# Side-chain substitutions in a minibinder against a creatininase family protein

The target is a creatininase family protein from Acetobacteraceae.

Target sequence: MVLTPALLQAVIEEVCGNLLRTGCRRILIVNGHAGSIGPVDAAARMLRRRHDVLIPAMHLWRAAGALHAELGGAPESFGHGGDPVWSVALHLRPDLCRPERARARQPVGPVLGLPVADFGTVRVAGVGLSVPMEVEEVAPGGVACADSRPGNAEHGARITARLVGAGAAMLSHLKAATP

Starting sequence of the 75-residue minibinder: DDNIVVILVFLKFGFAVLAIDDDDGSITVLFYGNGDNDAADQFQFPIVVSFVRKFLDDNDDDNDDGDFRIVVDDS

Modelled complex:
């Protein structure tokens, strides 16, 4: 079962509101799902309005994605079913990975009758416009990157080290901050 | 305890609320959302937990190896 974005936002607001009511004001959200960025950020803004509290969020795969090229990741491996999740998985949980099953991306058909430029984006007269998409529409074989095979544990380790450092620093900051 | 930091962990099909006791570094799962058993949940949840554990290890006292336990409660 998948929560709708509005329901997820409401759950976050309710959970955080209850935490605040009991006096727990040091909260960090760690989000492991790119599709939840919108609801998480909307909930944090509403919690600020209601409770005058700033609740930081780490959107793991967005942060990892922003580091991919900087840390030497292959452009063709970036995308759903590939990096950054794949390389991080190879580093952290190689026992869960089946690298022998890595594949090149399958062809992608149009969405709304328009060519797909990227996940969530169609091309119209040379301009990218947003259209909500399902992963299956841009990754019919489960892979949206062109080629996941360049992903590797060393790349995953570099991403992990940077994000772990940022997360630890955020926790230290919260511990030191006055509620 | 005034030093408790709460980490909310959200996944595609579920979430968990973690309470971290700053005094001994123990971690208590206060609440979780039940995800289904598809491969995506089974794959990404352990990875996200591994990230959170590493955050805690870097933030904790050096040579203190406190137990990190996540209890998934099936309600």
């Amino acid at each position: 079962m998948v929560l709708t974005p509005a329901l997820l936002q409401a759950v976050i607001e309710e959970v955080c509101g209850n935490l605040l009511r009991t006096g727990c004001r040091r909260i960090l959200i760690v989000n492991g799902h790119a599709g939840s960025i919108g609801p998480v950020d909307a909930a944090a803004r509403m919690l600020r309005r209601r409770h005058d509290v700033l609740i930081p969020a780490m959107h793991l795969w967005r942060a990892a994605g922003a580091l991919h090229a900087e840390l030497g990741g292959a452009p063709e491996s970036f995308g759903h079913g590939g990096d950054p999740v794949w390389s991080v998985a190879l580093h952290l949980r190689p026992d869960l990975c089946r690298p022998e099953r890595a594949r090149a991306r399958q062809p992608v058909g149009p969405v709304l009758g328009l060519p797909v430029a990227d996940f969530g984006t169609v091309r119209v007269a040379g301009v990218g416009l947003s259209v909500p998409m399902e992963v299956e529409e841009v990754a019919p074989g489960g892979v949206a990157c062109a080629d996941s095979r360049p992903g590797n544990a060393e790349h995953g380790a570099r991403i992990t080290a940077r994000l772990v450092g940022a997360g630890a620093a955020m926790l230290s900051h919260l511990k030191a901050a006055t509620p | 305890d005034d030093n408790i930091v709460v980490i909310l962990v959200f996944l595609k099909f579920g979430f968990a609320v973690l309470a971290i006791d700053d005094d001994d570094g123990s971690i208590t799962v206060l609440f979780y959302g039940n995800g289904d058993n598809d491969a995506a949940d089974q794959f990404q949840f352990p990875i996200v937990v591994s990230f959170v554990r590493k955050f805690l290890d870097d933030n904790d006292d050096d040579n203190d190896d406190g137990d990190f336990r996540i209890v998934v409660d099936d309600s």

All structures and binding effects described here are computed, and none has been measured.

(1) K12S/I47M/F51T/D58F, which alters one loop position and three helix positions in the binder, leaves predicted binding about the same. Neither the starting design nor this variant can be placed reliably on the target, so there are no contacts to interpret. The starting design remains the baseline, the design on which further substitutions are made.

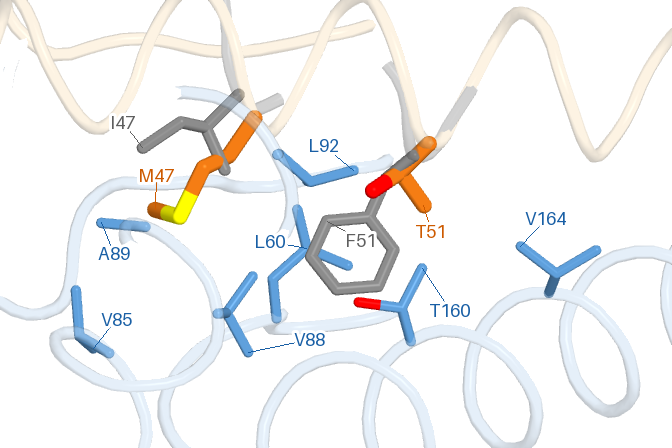
I47M and F51T are shown with target residues including L60, L92 and V164, with old side chains in gray, new ones in orange and the target's in blue. Here and below, any dashes link polar atoms that lie close in one sampled model; a bond that most other predictions lack is treated as absent in the text.

(2) L8E/F15D, in the binder's first and second strands, is predicted to weaken binding and is set aside. The binding mode is still uncertain. Replacing two hydrophobic side chains with carboxylates may raise the cost of burying these strands, but no contacts are available to support that inference.

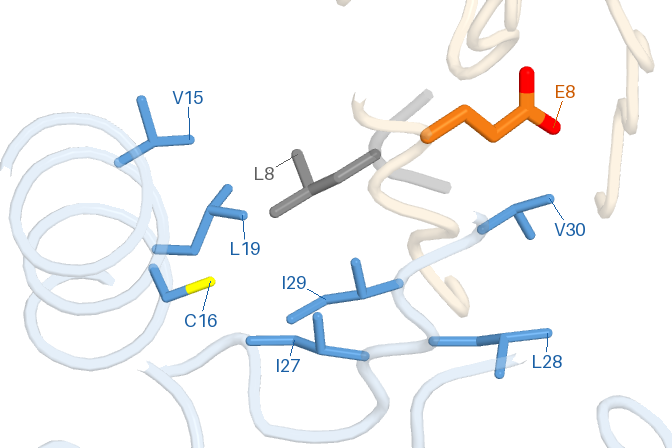
Binder substitution L8E is shown with target V15, C16, L19 and I27 through V30.

(3) K54E, a charge reversal in the binder's helix, has little effect on expected affinity. The glutamate is modelled against target L92, whereas the lysine has no dependable placement. This contact brings no evident advantage, and the baseline is unchanged.

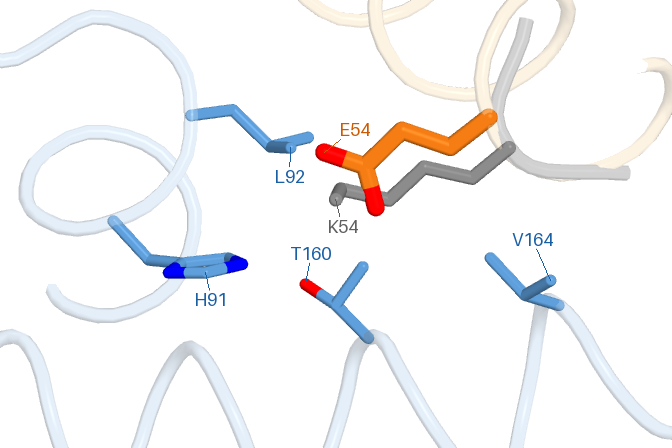
K54E is shown with target H91, L92, T160 and V164.

(4) V6M/L8I, in the first strand, is neither favored nor disfavored by the calculation. Both substitutions preserve hydrophobic character while changing shape. The complex is poorly defined before and after, and neither substitution is kept.

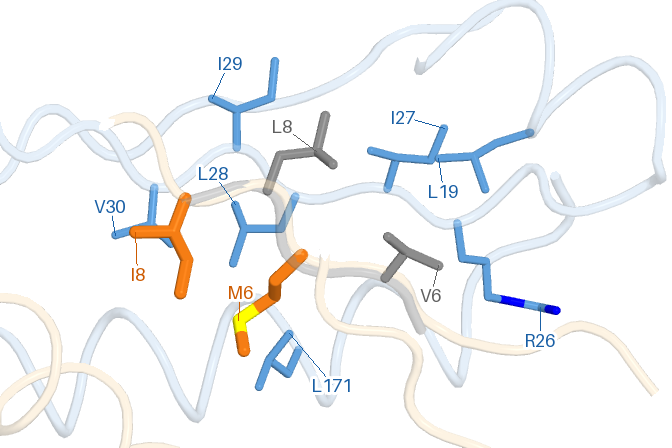
V6M and L8I appear with target L19, R26 through V30, and L171.

(5) With F13D/Q44Y/P46E/F55L, predicted binding is stronger. Where the baseline has no reliable placement, the binder's helix now makes defined contacts. Its Y44 rests on target V85, its E46 forms a salt bridge with target R93 and touches L96, and its L55 lies against target V164, G167 and A168. Binder D13, in a loop, only grazes target V2. Removing a proline may steady the helix, and leucine may fit the shallow surface left by glycine and alanine, but no single substitution can be credited. This variant becomes the baseline.

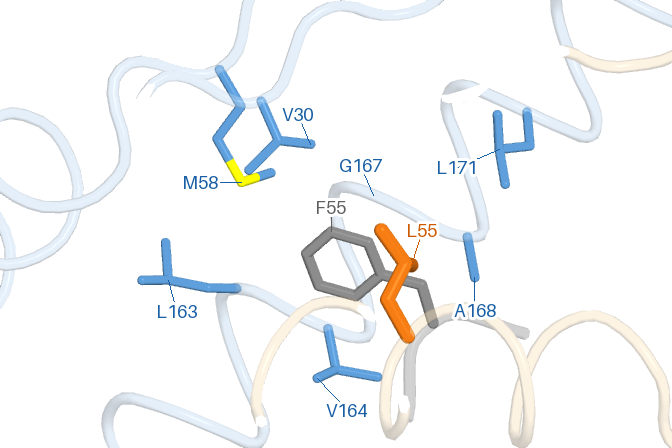
F55L is shown among target residues including V164, G167, A168 and L171.

(6) V9I/N34A is expected to bind about as well as the baseline. In the first strand, binder I9 keeps the valine's backbone hydrogen bonds to target V30 and G32 and its contact with N31, while also reaching target I12 and V40. In a loop, binder A34 gives up the asparagine's packing and hydrogen bond with target M1. Binder V17 also loses target V15. The gains and losses may cancel, and the variant is not retained.

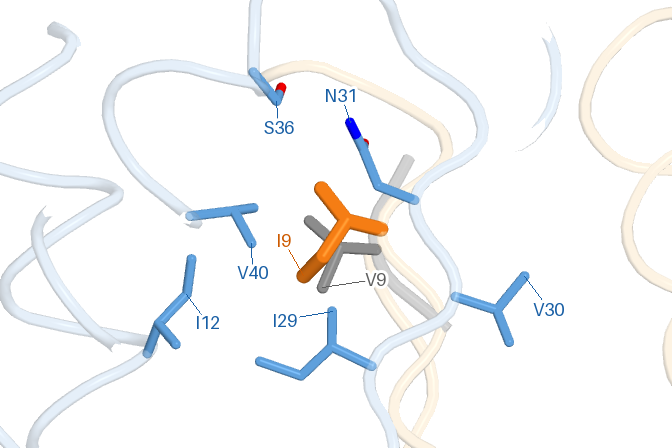
V9I is shown with target residues including I12, N31 and V40.

(7) K54E, now made on the baseline from variant 5, produces no appreciable change in predicted binding. The lysine lies against target T160 and V164, and the glutamate against target L92. Neither forms a salt bridge with the target, which may explain why the sign of the charge matters so little. The lysine stays.

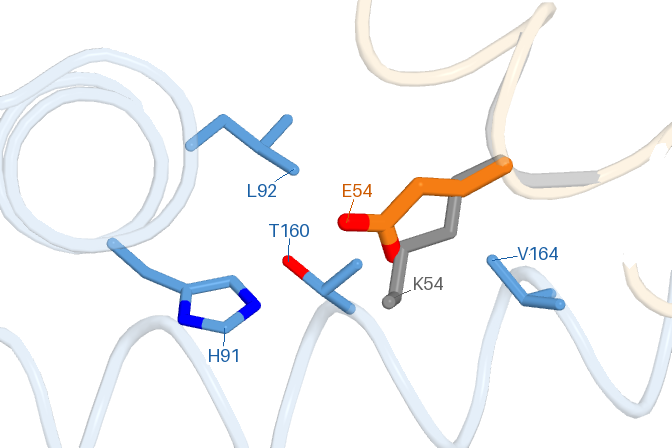
Target H91, L92, T160 and V164 are drawn around K54E.

(8) N3D/F10I is expected to enhance affinity. In the first strand, binder F10 only brushes target G32, whereas I10 nestles among target L8, I12, N31 and V40 and makes backbone hydrogen bonds to V30 and G32. Those bonds previously belonged to binder V9. Binder I7 meanwhile loses its backbone bonds to target L28 and V30 and its contact with I29, suggesting that the strand slides by one residue. Binder V5 gains target R26 and K175, and binder V6 gains target L19, while loop position 3 loses only marginal contacts with target C24 and R26. A β-branched isoleucine suits both a strand and an aliphatic pocket, although its effect is not separated from that of N3D. Both substitutions enter the baseline.

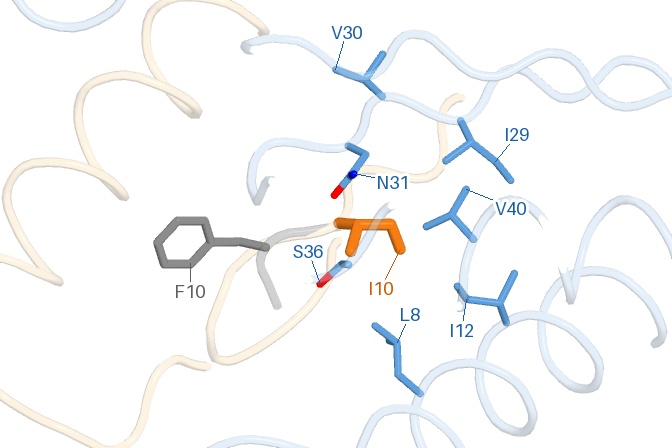
F10I is shown with target residues including L8, I12, N31 and V40.

(9) The calculation favors D58K, in the helix. The aspartate touches only target V164, while the lysine spans V164 and A168, and neighboring binder N59 gains a hydrogen bond to target K175. Lysine's long methylene chain probably suits this nonpolar surface better than a short carboxylate side chain does. D58K is carried forward.

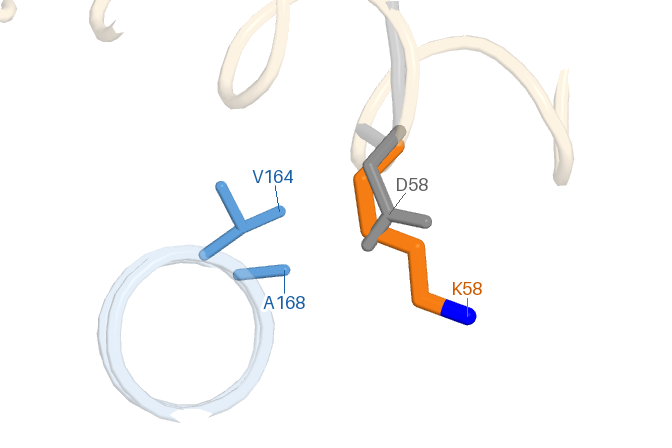
D58K is shown beside target V164 and A168.

(10) The D22P/F43L variant is expected to be a weaker binder. Proline at loop position 22 removes the salt bridge and packing with target K175. In the helix, binder L43 retains target A89 and L96 but falls short of C97, which the phenylalanine reaches. Either loss could be responsible, and added packing between binder E46 and target R93 does not appear to compensate. The baseline stands.

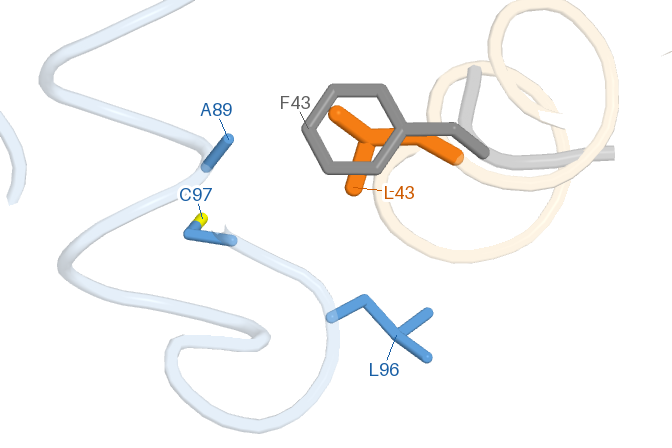
F43L is shown with target A89, L96 and C97.

(11) V6I/N34S/F43I/Y44S is disfavored by the calculation and is dropped. In the first strand, binder I6 preserves the valine's interactions and adds target C24 and I27, while loop residue S34 sits more closely against target M1. The helix, however, loses ground. Binder I43 keeps target L96 but not A89 or C97, binder S44 lacks the tyrosine's contact with target V85, and binder V48 parts from target W61. Removing two adjacent aromatic rings plausibly outweighs the gains elsewhere.

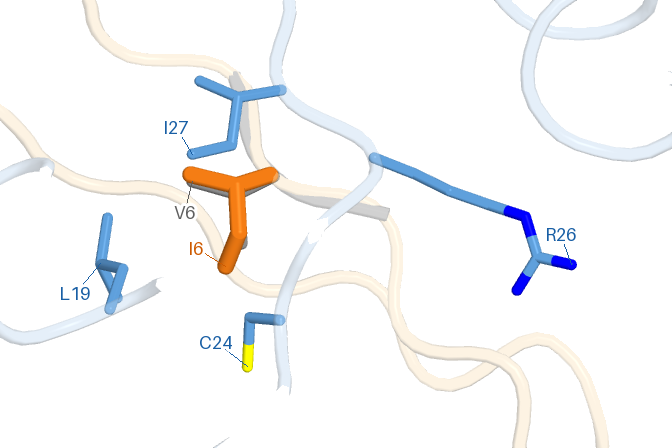
V6I is shown with target L19, C24, R26 and I27.

(12) I4W, in the loop before the first strand, leaves expected affinity essentially unchanged. The isoleucine lies against target C24, whereas the tryptophan only skims C24 and R26. The larger ring seems to find no pocket to fill, and the baseline keeps isoleucine.

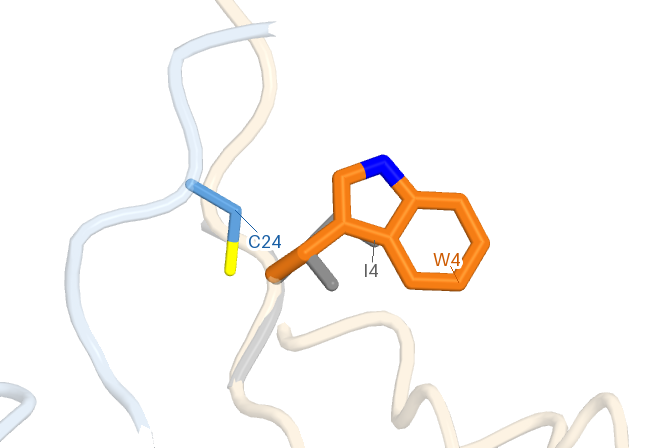
I4W is shown next to target C24.

(13) I7R, in the first strand, is predicted to weaken binding greatly. The isoleucine contacts target V30 and L171, but the arginine finds no lasting partner, probably because its charge is costly to bury on that nonpolar surface. The binder shifts, so that its I4 leaves target C24 and its V5 leaves target R26 and K175. New contacts from binder residues 12 to 14 to target V2, L8 and G32 do not make up the difference. The substitution is discarded.

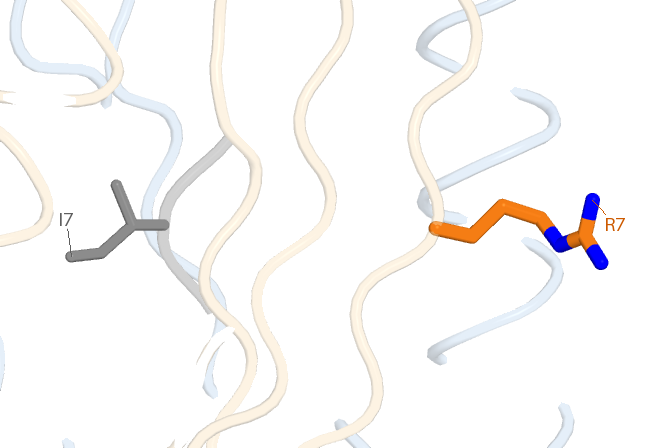
I7R is shown with the earlier binder superimposed on the variant's pose.

(14) Predicted binding is also much weaker with L8Q, at the next position in the binder's strand. The leucine rests on target I29 while its backbone hydrogen-bonds to target L28 and V30. Glutamine keeps none of these interactions, suggesting that strand pairing here depends on nonpolar side-chain packing. As the binder moves, its F51 and V52 gain target V30, but its V5 loses target R26 and K175 and its I7 loses target L171. The leucine is kept.

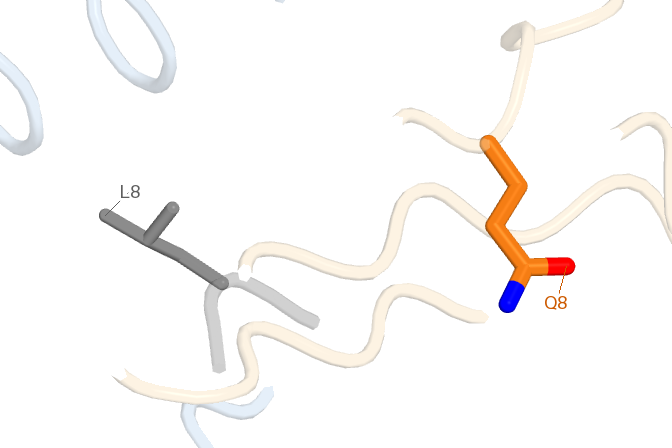
Binder substitution L8Q is shown with the earlier binder overlaid on the new pose.

(15) V52Y/L55F, in the helix, is expected to reduce affinity sharply. Binder V52 lightly touches target V30, while Y52 has no stable contact. Binder F55 keeps target L171 but trades the leucine's G167 and A168 contacts for S172 and K175. The binder is repositioned: its I10 loses target V40 and the backbone bond to G32, and its F43 loses target C97, although its I10 and Y44 gain target I29 and G32, respectively. One or both rings may be too bulky for the original fit. Neither substitution is adopted.

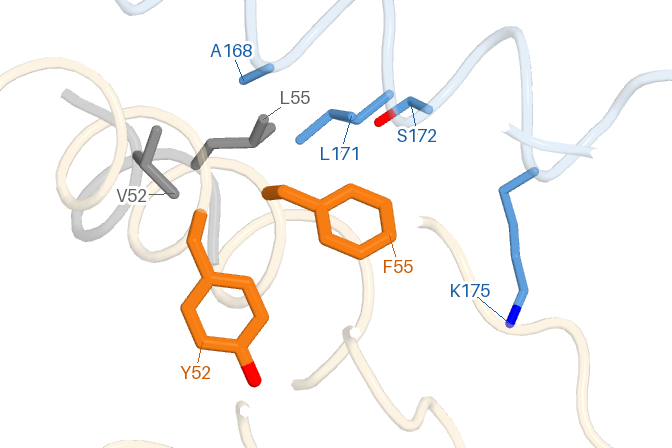
L55F and V52Y are shown with target A168, L171, S172 and K175, with the earlier binder laid over the new pose.

(16) N59V, in the helix, is predicted to strengthen binding and is retained. The asparagine touches target L171 and hydrogen-bonds to K175, whereas the valine settles on target A168. Binder V5 gains target L171 and binder L55 gains target V164, while binder D22 loses its packing against target K175 but keeps the salt bridge. A closer nonpolar fit appears to be worth more than the lost hydrogen bond.

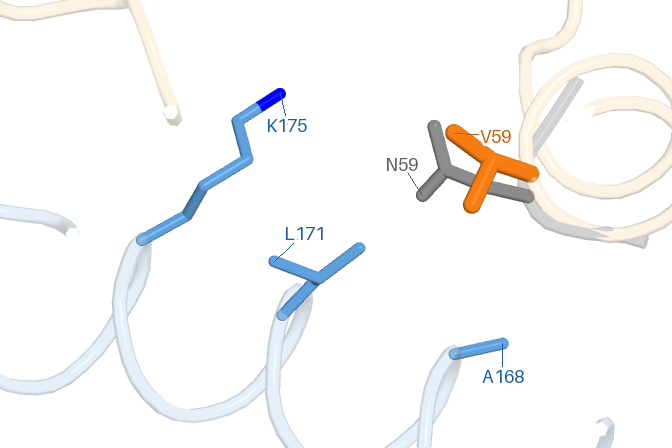
N59V is shown with target A168, L171 and K175.

The best design is variant 16, which carries N3D/F10I/F13D/Q44Y/P46E/F55L/D58K/N59V. Its predicted binding is far stronger than that of the starting design, and its interface is modelled with confidence.

Final sequence: DDDIVVILVILKDGFAVLAIDDDDGSITVLFYGNGDNDAADQFYFEIVVSFVRKLLDKVDDDNDDGDFRIVVDDS

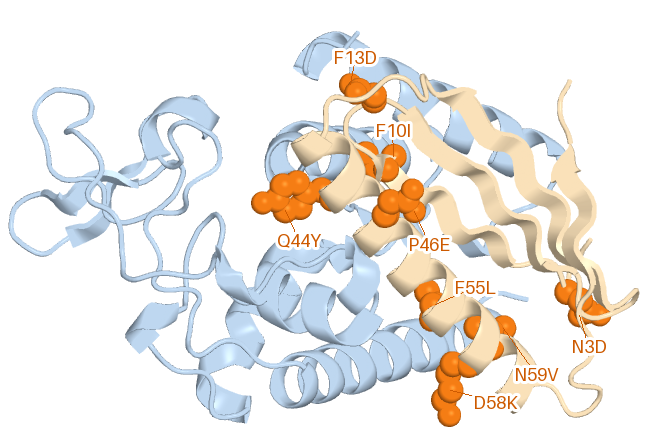
The final complex is shown with the target in pale blue, the binder in pale orange and the side chains that differ from the start as orange spheres.

Against this target, the predictions favor a binder that combines a paired strand with a closely packed helix. Binder V6, L8 and I10 hydrogen-bond to the target backbone from R26 to G32. Aliphatic side chains suit this strand, with binder I7 on target V30 and L171, binder L8 on target I29, and binder I10 near target I12 and V40.

On the binder's helix, the favored designs have aromatic residues at 43 and 44, a glutamate at 46 for target R93, and nonpolar residues at 47, 48 and 51 around target L60 and W61. Leucine at 55, lysine at 58 and valine at 59 cover the target surface from V164 to A168, and a loop aspartate at 22 pairs with target K175. Binder positions 4 and 54 tolerate the substitutions tried.

The calculations argue most strongly against arginine at binder position 7, glutamine at 8, and large rings at 52 and 55 together. They also disfavor variants that shrink the binder's F43 or Y44 or remove its D22, although those changes are tested only in combinations.